The surface covered by this nanobody lies on an Ig-like domain of rat embigin, mainly along two strand segments and the loop that joins them. It offers exposed backbone for hydrogen bonding, a hydrophobic patch and several charged side chains.

Target sequence: EQTRVSEQNITLERPSHLELECTFTATEDVMSMNVTWKKDDALLETTDGFNTTKMGDTLYSQYRFTVFNSKQMGKYSCFLGEELRGTFNIRVPK

Starting nanobody: QVQLVESGGGLVQPGGSLRLSCAASGFTISNYLMAWFRQAPGKEREGVSWLNGRYGIRTYVDSVKDRFTISRHNANNTVYLQMNMLKPEDTAIYYCAARSDLTISDSNTNFDYWGQGTQVTVSS

In silico complex, binder last:
Amino acid sequence: EQTRVSEQNITLERPSHLELECTFTATEDVMSMNVTWKKDDALLETTDGFNTTKMGDTLYSQYRFTVFNSKQMGKYSCFLGEELRGTFNIRVPK
Amino acid sequence: QVQLVESGGGLVQPGGSLRLSCAASGFTISNYLMAWFRQAPGKEREGVSWLNGRYGIRTYVDSVKDRFTISRHNANNTVYLQMNMLKPEDTAIYYCAARSDLTISDSNTNFDYWGQGTQVTVSS
């Protein structure tokens, strides 16, 4: 599987409820691995915002914020095991 | 020709649920910022939920968070809005819209394509 990982600059115009999502092909190997999320290379805790769901042959991992504001701006990344699978640079005005 | 066709509106009691559909043709939804807007009588049209089709980013305004869920089905080129715990203040015409510029994931402006709207009425 070749997942292209690119740094994407994403802007929100206002603080808002935000959901980030990474997807993976749901192979037997993938289903045995942990999905983790990091902010600026620091591990994010699994909270009510973290969810992993399988639909068909696709595994979805979501990280949710009740209110995403400027104090939370930064680089968010999802990992399958230790492999980087997605990156989001998110900005929002103060 | 680009077309967005909404369906699924109707009359529902408070606390009820509806699922709106937006079938898109003439473009691929995964390349667009897809959004649901609503316009209540006497009010300005406002965005309520957005789906950045390229990056899988979803946003919601506070008034609908935890009650509305935006989703998509790429094979059918369709976006959905699942509306739960509906309130009278959700009464509006709901519009599906698409914006080709993906750099702002919750924009209220510069949408290229609009559907005709579907009426949602929440009353006892």

Residues are numbered sequentially along each chain, without an antibody numbering scheme. All structures and effects on binding are computed estimates, and none has been tested by experiment.

At the start, the binder's CDR2 covers target I10, L18, L20 and F88, while binder R58 and Y60 pair their backbones with target E19 and H17. CDR3 runs along target T11 to the loop residues E13 and R14. Each variant is compared with its parent, the best design up to that point.

## Variant 1: I57Q, T103S, I104V

For the I57Q, T103S, I104V variant, the predicted strength of binding shrinks sharply. In the parent, CDR2 residue I57 rests on target I10, L20 and F88; in CDR3, T103 makes a backbone hydrogen bond with target T11, and I104 lies against E13. The variant has no reliable pose, so the responsible replacement cannot be identified.

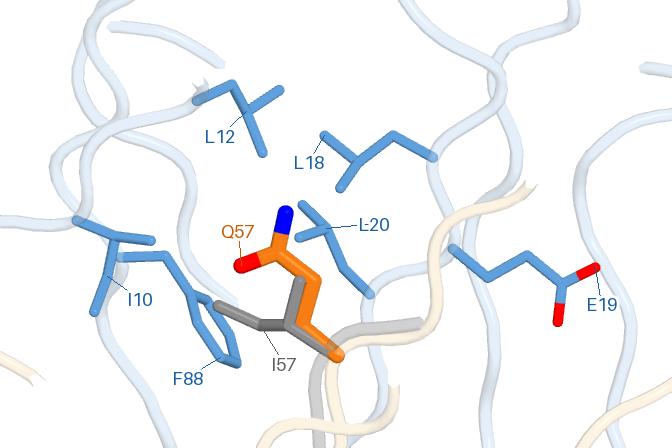
I57Q overlaid on the parent's pose near target I10, L20 and F88, with the old side chain gray, the new one orange and target residues blue. Throughout, dashed lines are the polar contacts of just the one model drawn; a bond that most other predictions lack is treated as absent in the text.

## Variant 2: S107R

With S107R, the binder is expected to hold the target more loosely. This CDR3 serine only grazes target E13. An arginine could meet either attraction from E13 or repulsion from neighboring R14, but the variant's placement is too uncertain to tell.

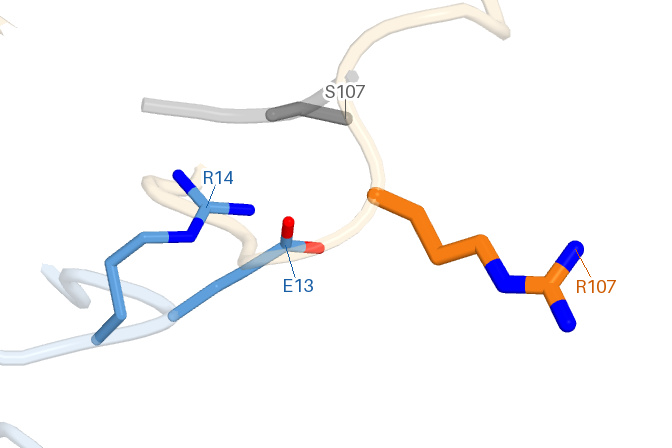
S107R overlaid on the parent's pose, beside target E13 and R14.

## Variant 3: T103H

Predicted affinity for the T103H variant goes down steeply. Binder T103 bonds to target T11 through its backbone, which histidine could in principle also do. No dependable pose emerges, and the contacts leave the loss unexplained.

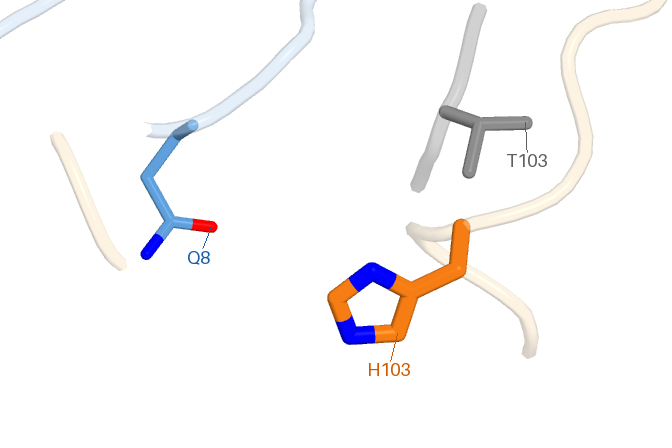
T103H overlaid on the parent's pose, near target Q8.

## Variant 4: Y55F, I57L, I104L

The Y55F, I57L, I104L variant is modeled to bind less tightly than the parent. Binder Y55 in CDR2 contacts target Q8 and shares I10 and F88 with I57, while I104 meets E13. The replacements merely remove a hydroxyl and move side-chain branches, yet the complex is no longer modeled with confidence, and their effects cannot be separated.

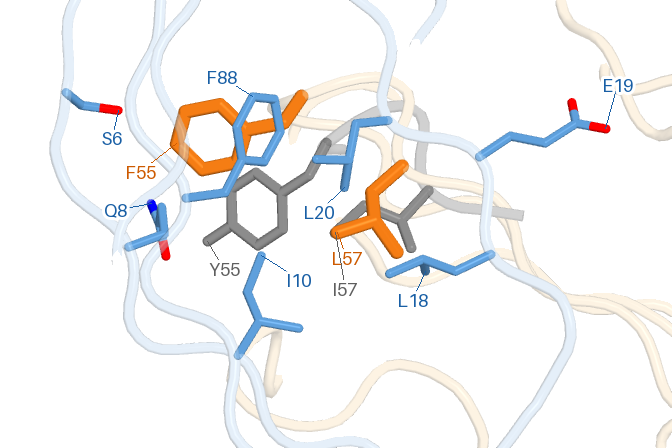
Y55F and I57L with target Q8, I10, L20 and F88.

## Variant 5: T59I

For the T59I variant, the computed strength of binding grows greatly. Both residues at this CDR2 position lie against target L18. Isoleucine keeps threonine's branched shape but trades the hydroxyl for hydrocarbon, which probably suits a leucine partner better. Elsewhere, binder R58 now packs against target E19 and D106 hydrogen-bonds to S16, while K65 loses contact with target T66. This variant becomes the parent.

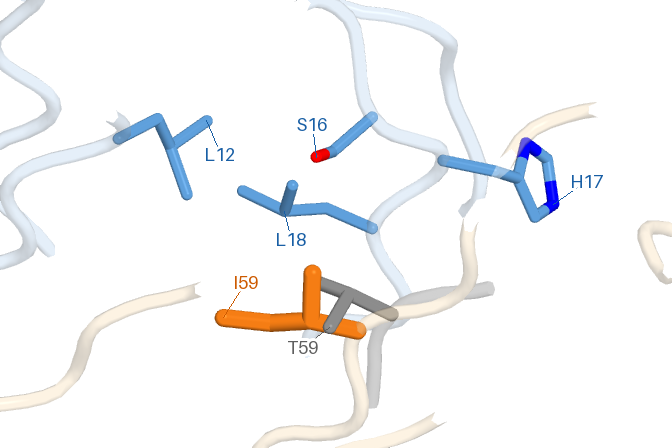
T59I with target L12, S16, H17 and L18.

## Variant 6: R58L, L102N, D106F

Together, R58L, L102N and D106F are predicted to loosen binding. In CDR2, L58 keeps the backbone bond and packing with target E19 but loses the salt bridge to E21, which pairs with binder R72 instead. CDR3 position 102 makes no lasting contact in either form. Nearby D106 gives up its packing and hydrogen bonds around target L12, E13, R14 and S16, and F106 rests on I10. The lost polar contacts are a plausible cause.

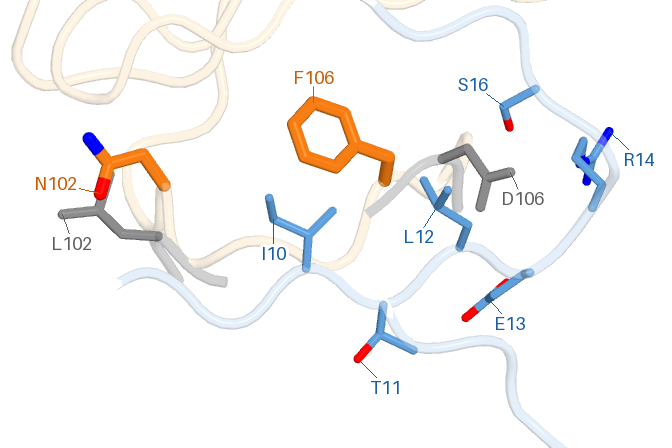
D106F and L102N with target I10, L12, E13, R14 and S16.

## Variant 7: Y55I, R58T, D106V

Predicted affinity for the Y55I, R58T, D106V variant falls a long way. The replacements remove the binder's ring against target S6 and Q8, the charge paired with E21, and the carboxylate at the target's loop. Any of these could matter, and no trustworthy pose is available to distinguish them.

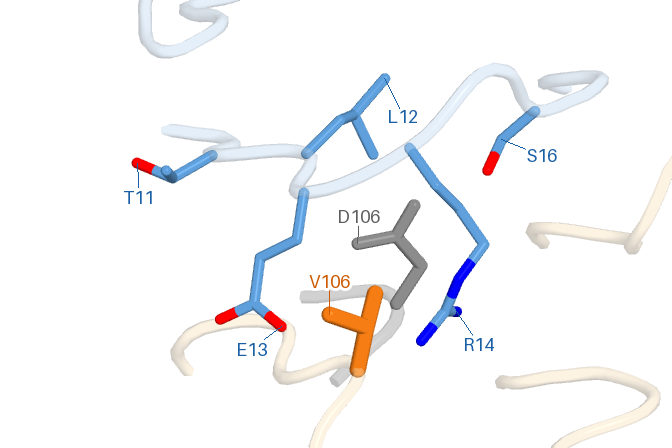
D106V overlaid on the parent's pose, beside target L12, E13, R14 and S16.

## Variant 8: T103H

The T103H variant, now made with I59 present, is expected to bind about as tightly as its parent. Here binder T103 only brushes target N9. Histidine packs against N9 and T11 and hydrogen-bonds to the N9 backbone and to T11, without a net gain, so it is not kept. The contrast with variant 3 suggests that tolerance at this position depends on how CDR3 is seated.

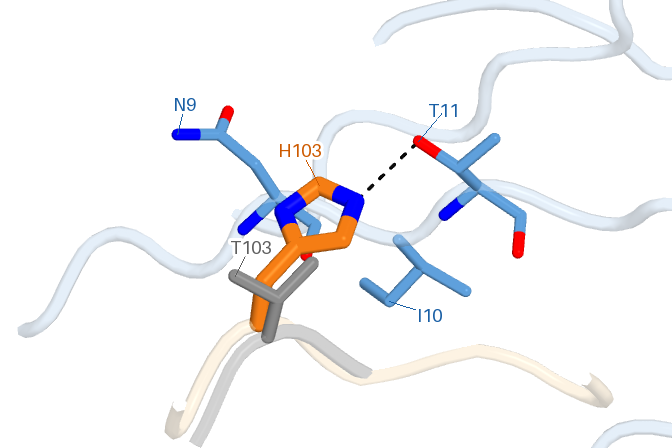
T103H with target N9, I10 and T11.

## Variant 9: R58H, I59N, I104Q

For the R58H, I59N, I104Q variant, the modeled strength of binding shrinks drastically. In the parent, R58 pairs with target E21, I59 covers L18, and I104 rests on I10 while bonding to the T11 backbone. Weakening the charge and making both isoleucines polar plausibly spoils this match, though the new pose is unresolved.

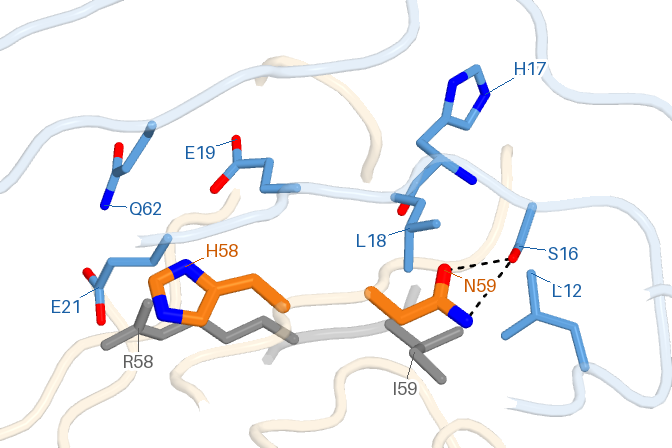
R58H and I59N with target L18, E19 and E21.

## Variant 10: D106P

With D106P, the binder is predicted to hold the target far more loosely. Binder D106 hydrogen-bonds to the backbone of target E13 and R14, and to S16. Proline has neither a carboxylate nor a backbone NH, and it restricts the chain's shape. These are likely liabilities, although the variant yields no reliable pose in which to check them.

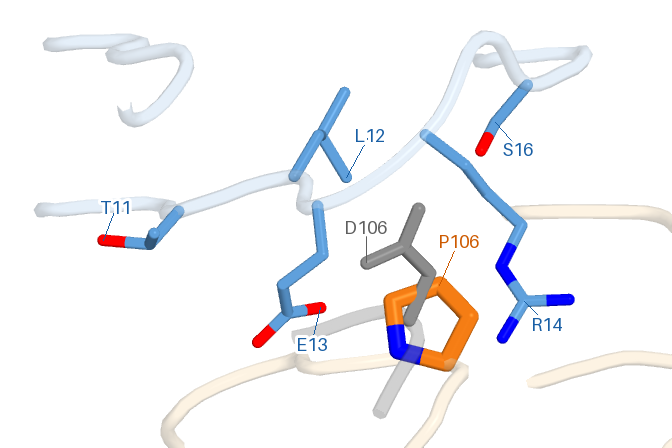
D106P with target L12, E13, R14 and S16.

## Variant 11: I57L, D106S, N108K

Predicted affinity for the I57L, D106S, N108K variant goes down substantially. The binder shifts, and L57 retains target I10 but loses L20 and F88, while R58 stops packing against E19. In CDR3, S106 hydrogen-bonds to target T11 and E13 but loses R14 and S16, and K108 lacks even the asparagine's faint contact with the loop. The new hydrogen bonds apparently do not compensate for the combined losses.

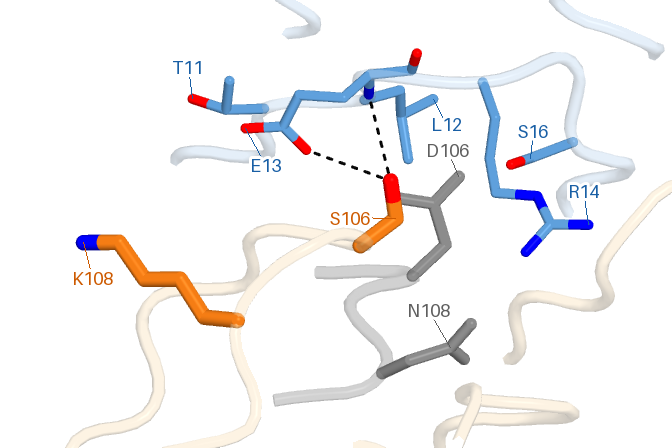
D106S and N108K with target T11, E13, R14 and S16.

## Variant 12: D106F

The D106F variant is computed to bind much less tightly than the parent. The ring packs against target L12 and R14, but all the hydrogen bonds at binder position 106 disappear. Isolated here, the replacement suggests that hydrophobic bulk cannot substitute for aspartate's polar fit to the loop.

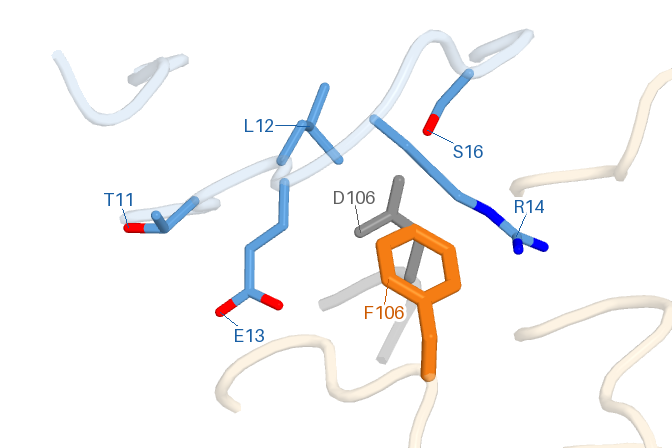
D106F with target L12, E13, R14 and S16.

## Variant 13: W50L

For the W50L variant, the expected strength of binding shrinks markedly. This CDR2 tryptophan has only a glancing contact with target R14, and leucine has no steady partner. Binder D106 also loses its hydrogen bond to target S16. The direct contacts hardly explain so large a change, which may reflect an indirect effect on CDR3.

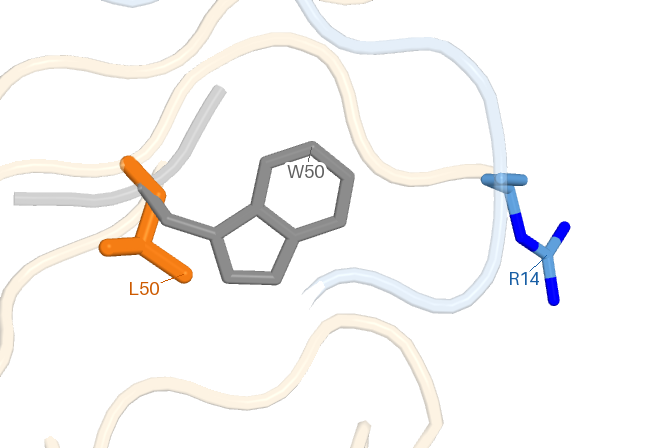
W50L near target R14.

## Variant 14: Y55L, R58L, D106P

Combining Y55L, R58L and D106P is predicted to loosen binding greatly. The binder loses the ring facing target S6 and Q8, the charge facing E21 and the aspartate at the loop, and cannot be placed with confidence. D106P alone is already very costly on this parent, so little can be inferred about the leucines.

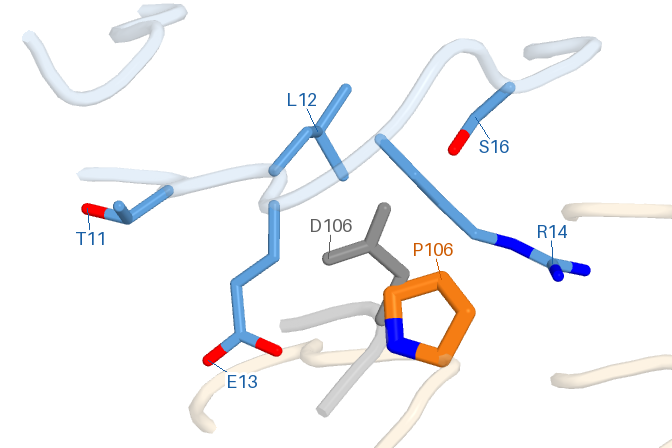
D106P with target T11, L12, E13, R14 and S16.

## Variant 15: S105A

Predicted affinity for the S105A variant goes up. In the parent, this CDR3 serine makes only slight contact with target T11 and E13; alanine forms a backbone hydrogen bond with T11. Serine makes that same bond in the starting design, so removing the hydroxyl probably helps the main chain settle into place. S105A joins T59I in the parent.

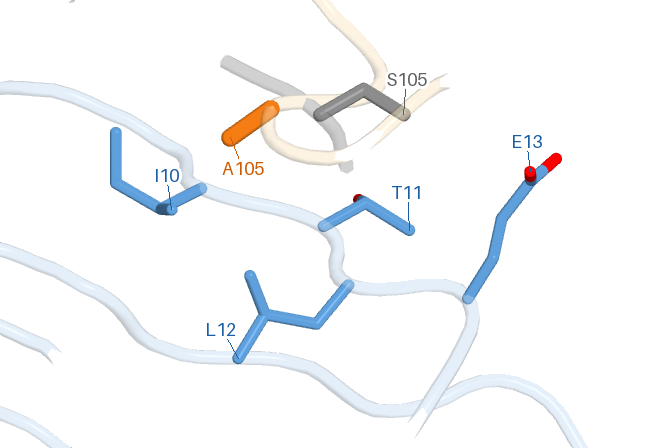
S105A with target I10, T11, L12 and E13.

## Variant 16: Y55F

The Y55F variant is modeled to bind about as tightly as the parent. The binder's tyrosine lies against target S6 and Q8, and phenylalanine against Q8 and I10. The hydroxyl thus appears dispensable, but its removal brings no advantage and the parent keeps Y55.

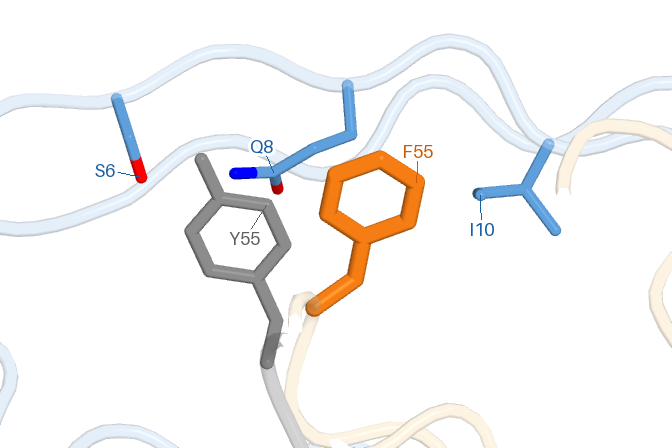
Y55F with target S6, Q8 and I10.

## Variant 17: W50Q, I57T, S107R

For the W50Q, I57T, S107R variant, the predicted strength of binding grows. Binder Q50 has no steady target contact. T57 gives up target I10 and F88, keeps L20 and adds a hydrogen bond to Q8. R107 turns a faint contact into packing against target E13 and R14, despite R14's like charge.

Elsewhere, binder I59 gains contact with target L12, and Y60 with H17 and E19. Hydrogen bonds from binder D62 to target H17 and from T103 to T11 are lost, as is I104's packing on E13. Since S107R alone fares worse on the starting design and W50L shows position 50 to be sensitive, context seems important. No single replacement can take the credit, and all three are carried forward.

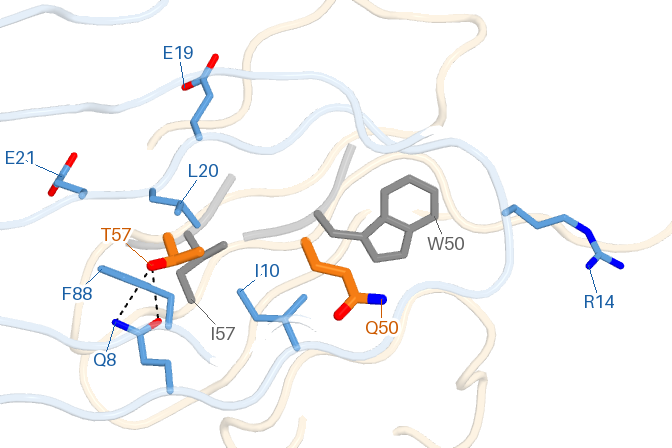
I57T and W50Q with target Q8, I10, R14, L20 and F88.

## Variant 18: N52L, R58Y, I104L

With N52L, R58Y and I104L, the binder is expected to hold the target much more loosely. In the parent, CDR2 residue N52 skims target Q8, R58 bridges to E21, and I104 rests on I10 while bonding to the T11 backbone. Tyrosine cannot keep the salt bridge, but with no credible pose that remains only one possible cause.

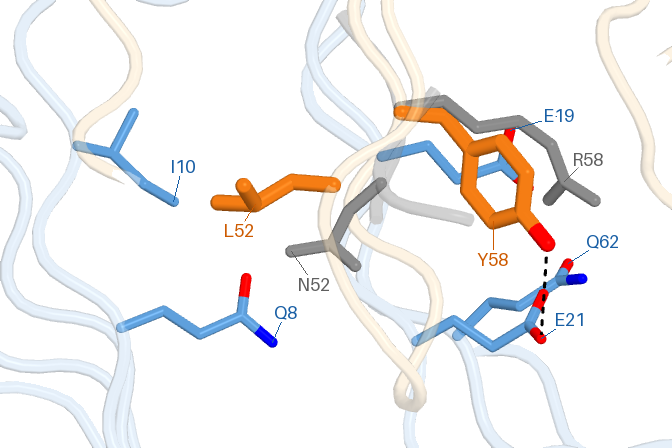
R58Y and N52L with target Q8, I10, E19 and E21.

## What the target favors

The best design is variant 17, carrying W50Q, I57T, T59I, S105A and S107R. Its interface is confidently modeled, and it is predicted to bind far more tightly than the starting nanobody.

Final nanobody: QVQLVESGGGLVQPGGSLRLSCAASGFTISNYLMAWFRQAPGKEREGVSQLNGRYGTRIYVDSVKDRFTISRHNANNTVYLQMNMLKPEDTAIYYCAARSDLTIADRNTNFDYWGQGTQVTVSS

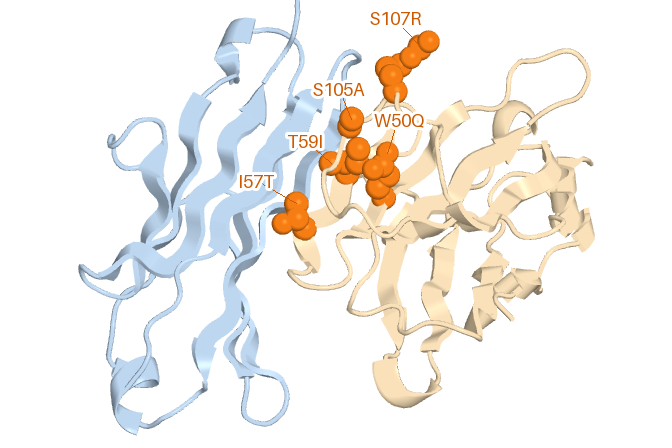
The final complex, with the target pale blue, the binder pale orange and side chains that differ from the start shown as orange spheres.

The predictions favor a binder that pairs its backbone with the target's: R58, Y60 and D62 with target E19, H17 and P15, and I104 and D106 with T11. The clearest side-chain preferences are for hydrophobic isoleucine at binder position 59, over target L12 and L18, and aspartate at 106, hydrogen-bonding to the backbone of the target's loop. Small, nonpolar alanine is preferred to serine at 105.

An aromatic ring suits binder position 55, beside target Q8, and isoleucine is retained at 104, against I10. Arginine at 58 complements target E21; every variant replacing it fares worse, though always alongside other changes. Q50, T57 and R107 are supported only as a set.

The predictions argue against proline or phenylalanine at binder position 106, against leucine at 50, and against stripping charge and hydrophobic packing from 58, 59 and 104 together. They favor keeping the hydrogen bonds to this target's backbone while matching its exposed leucines with hydrophobic side chains.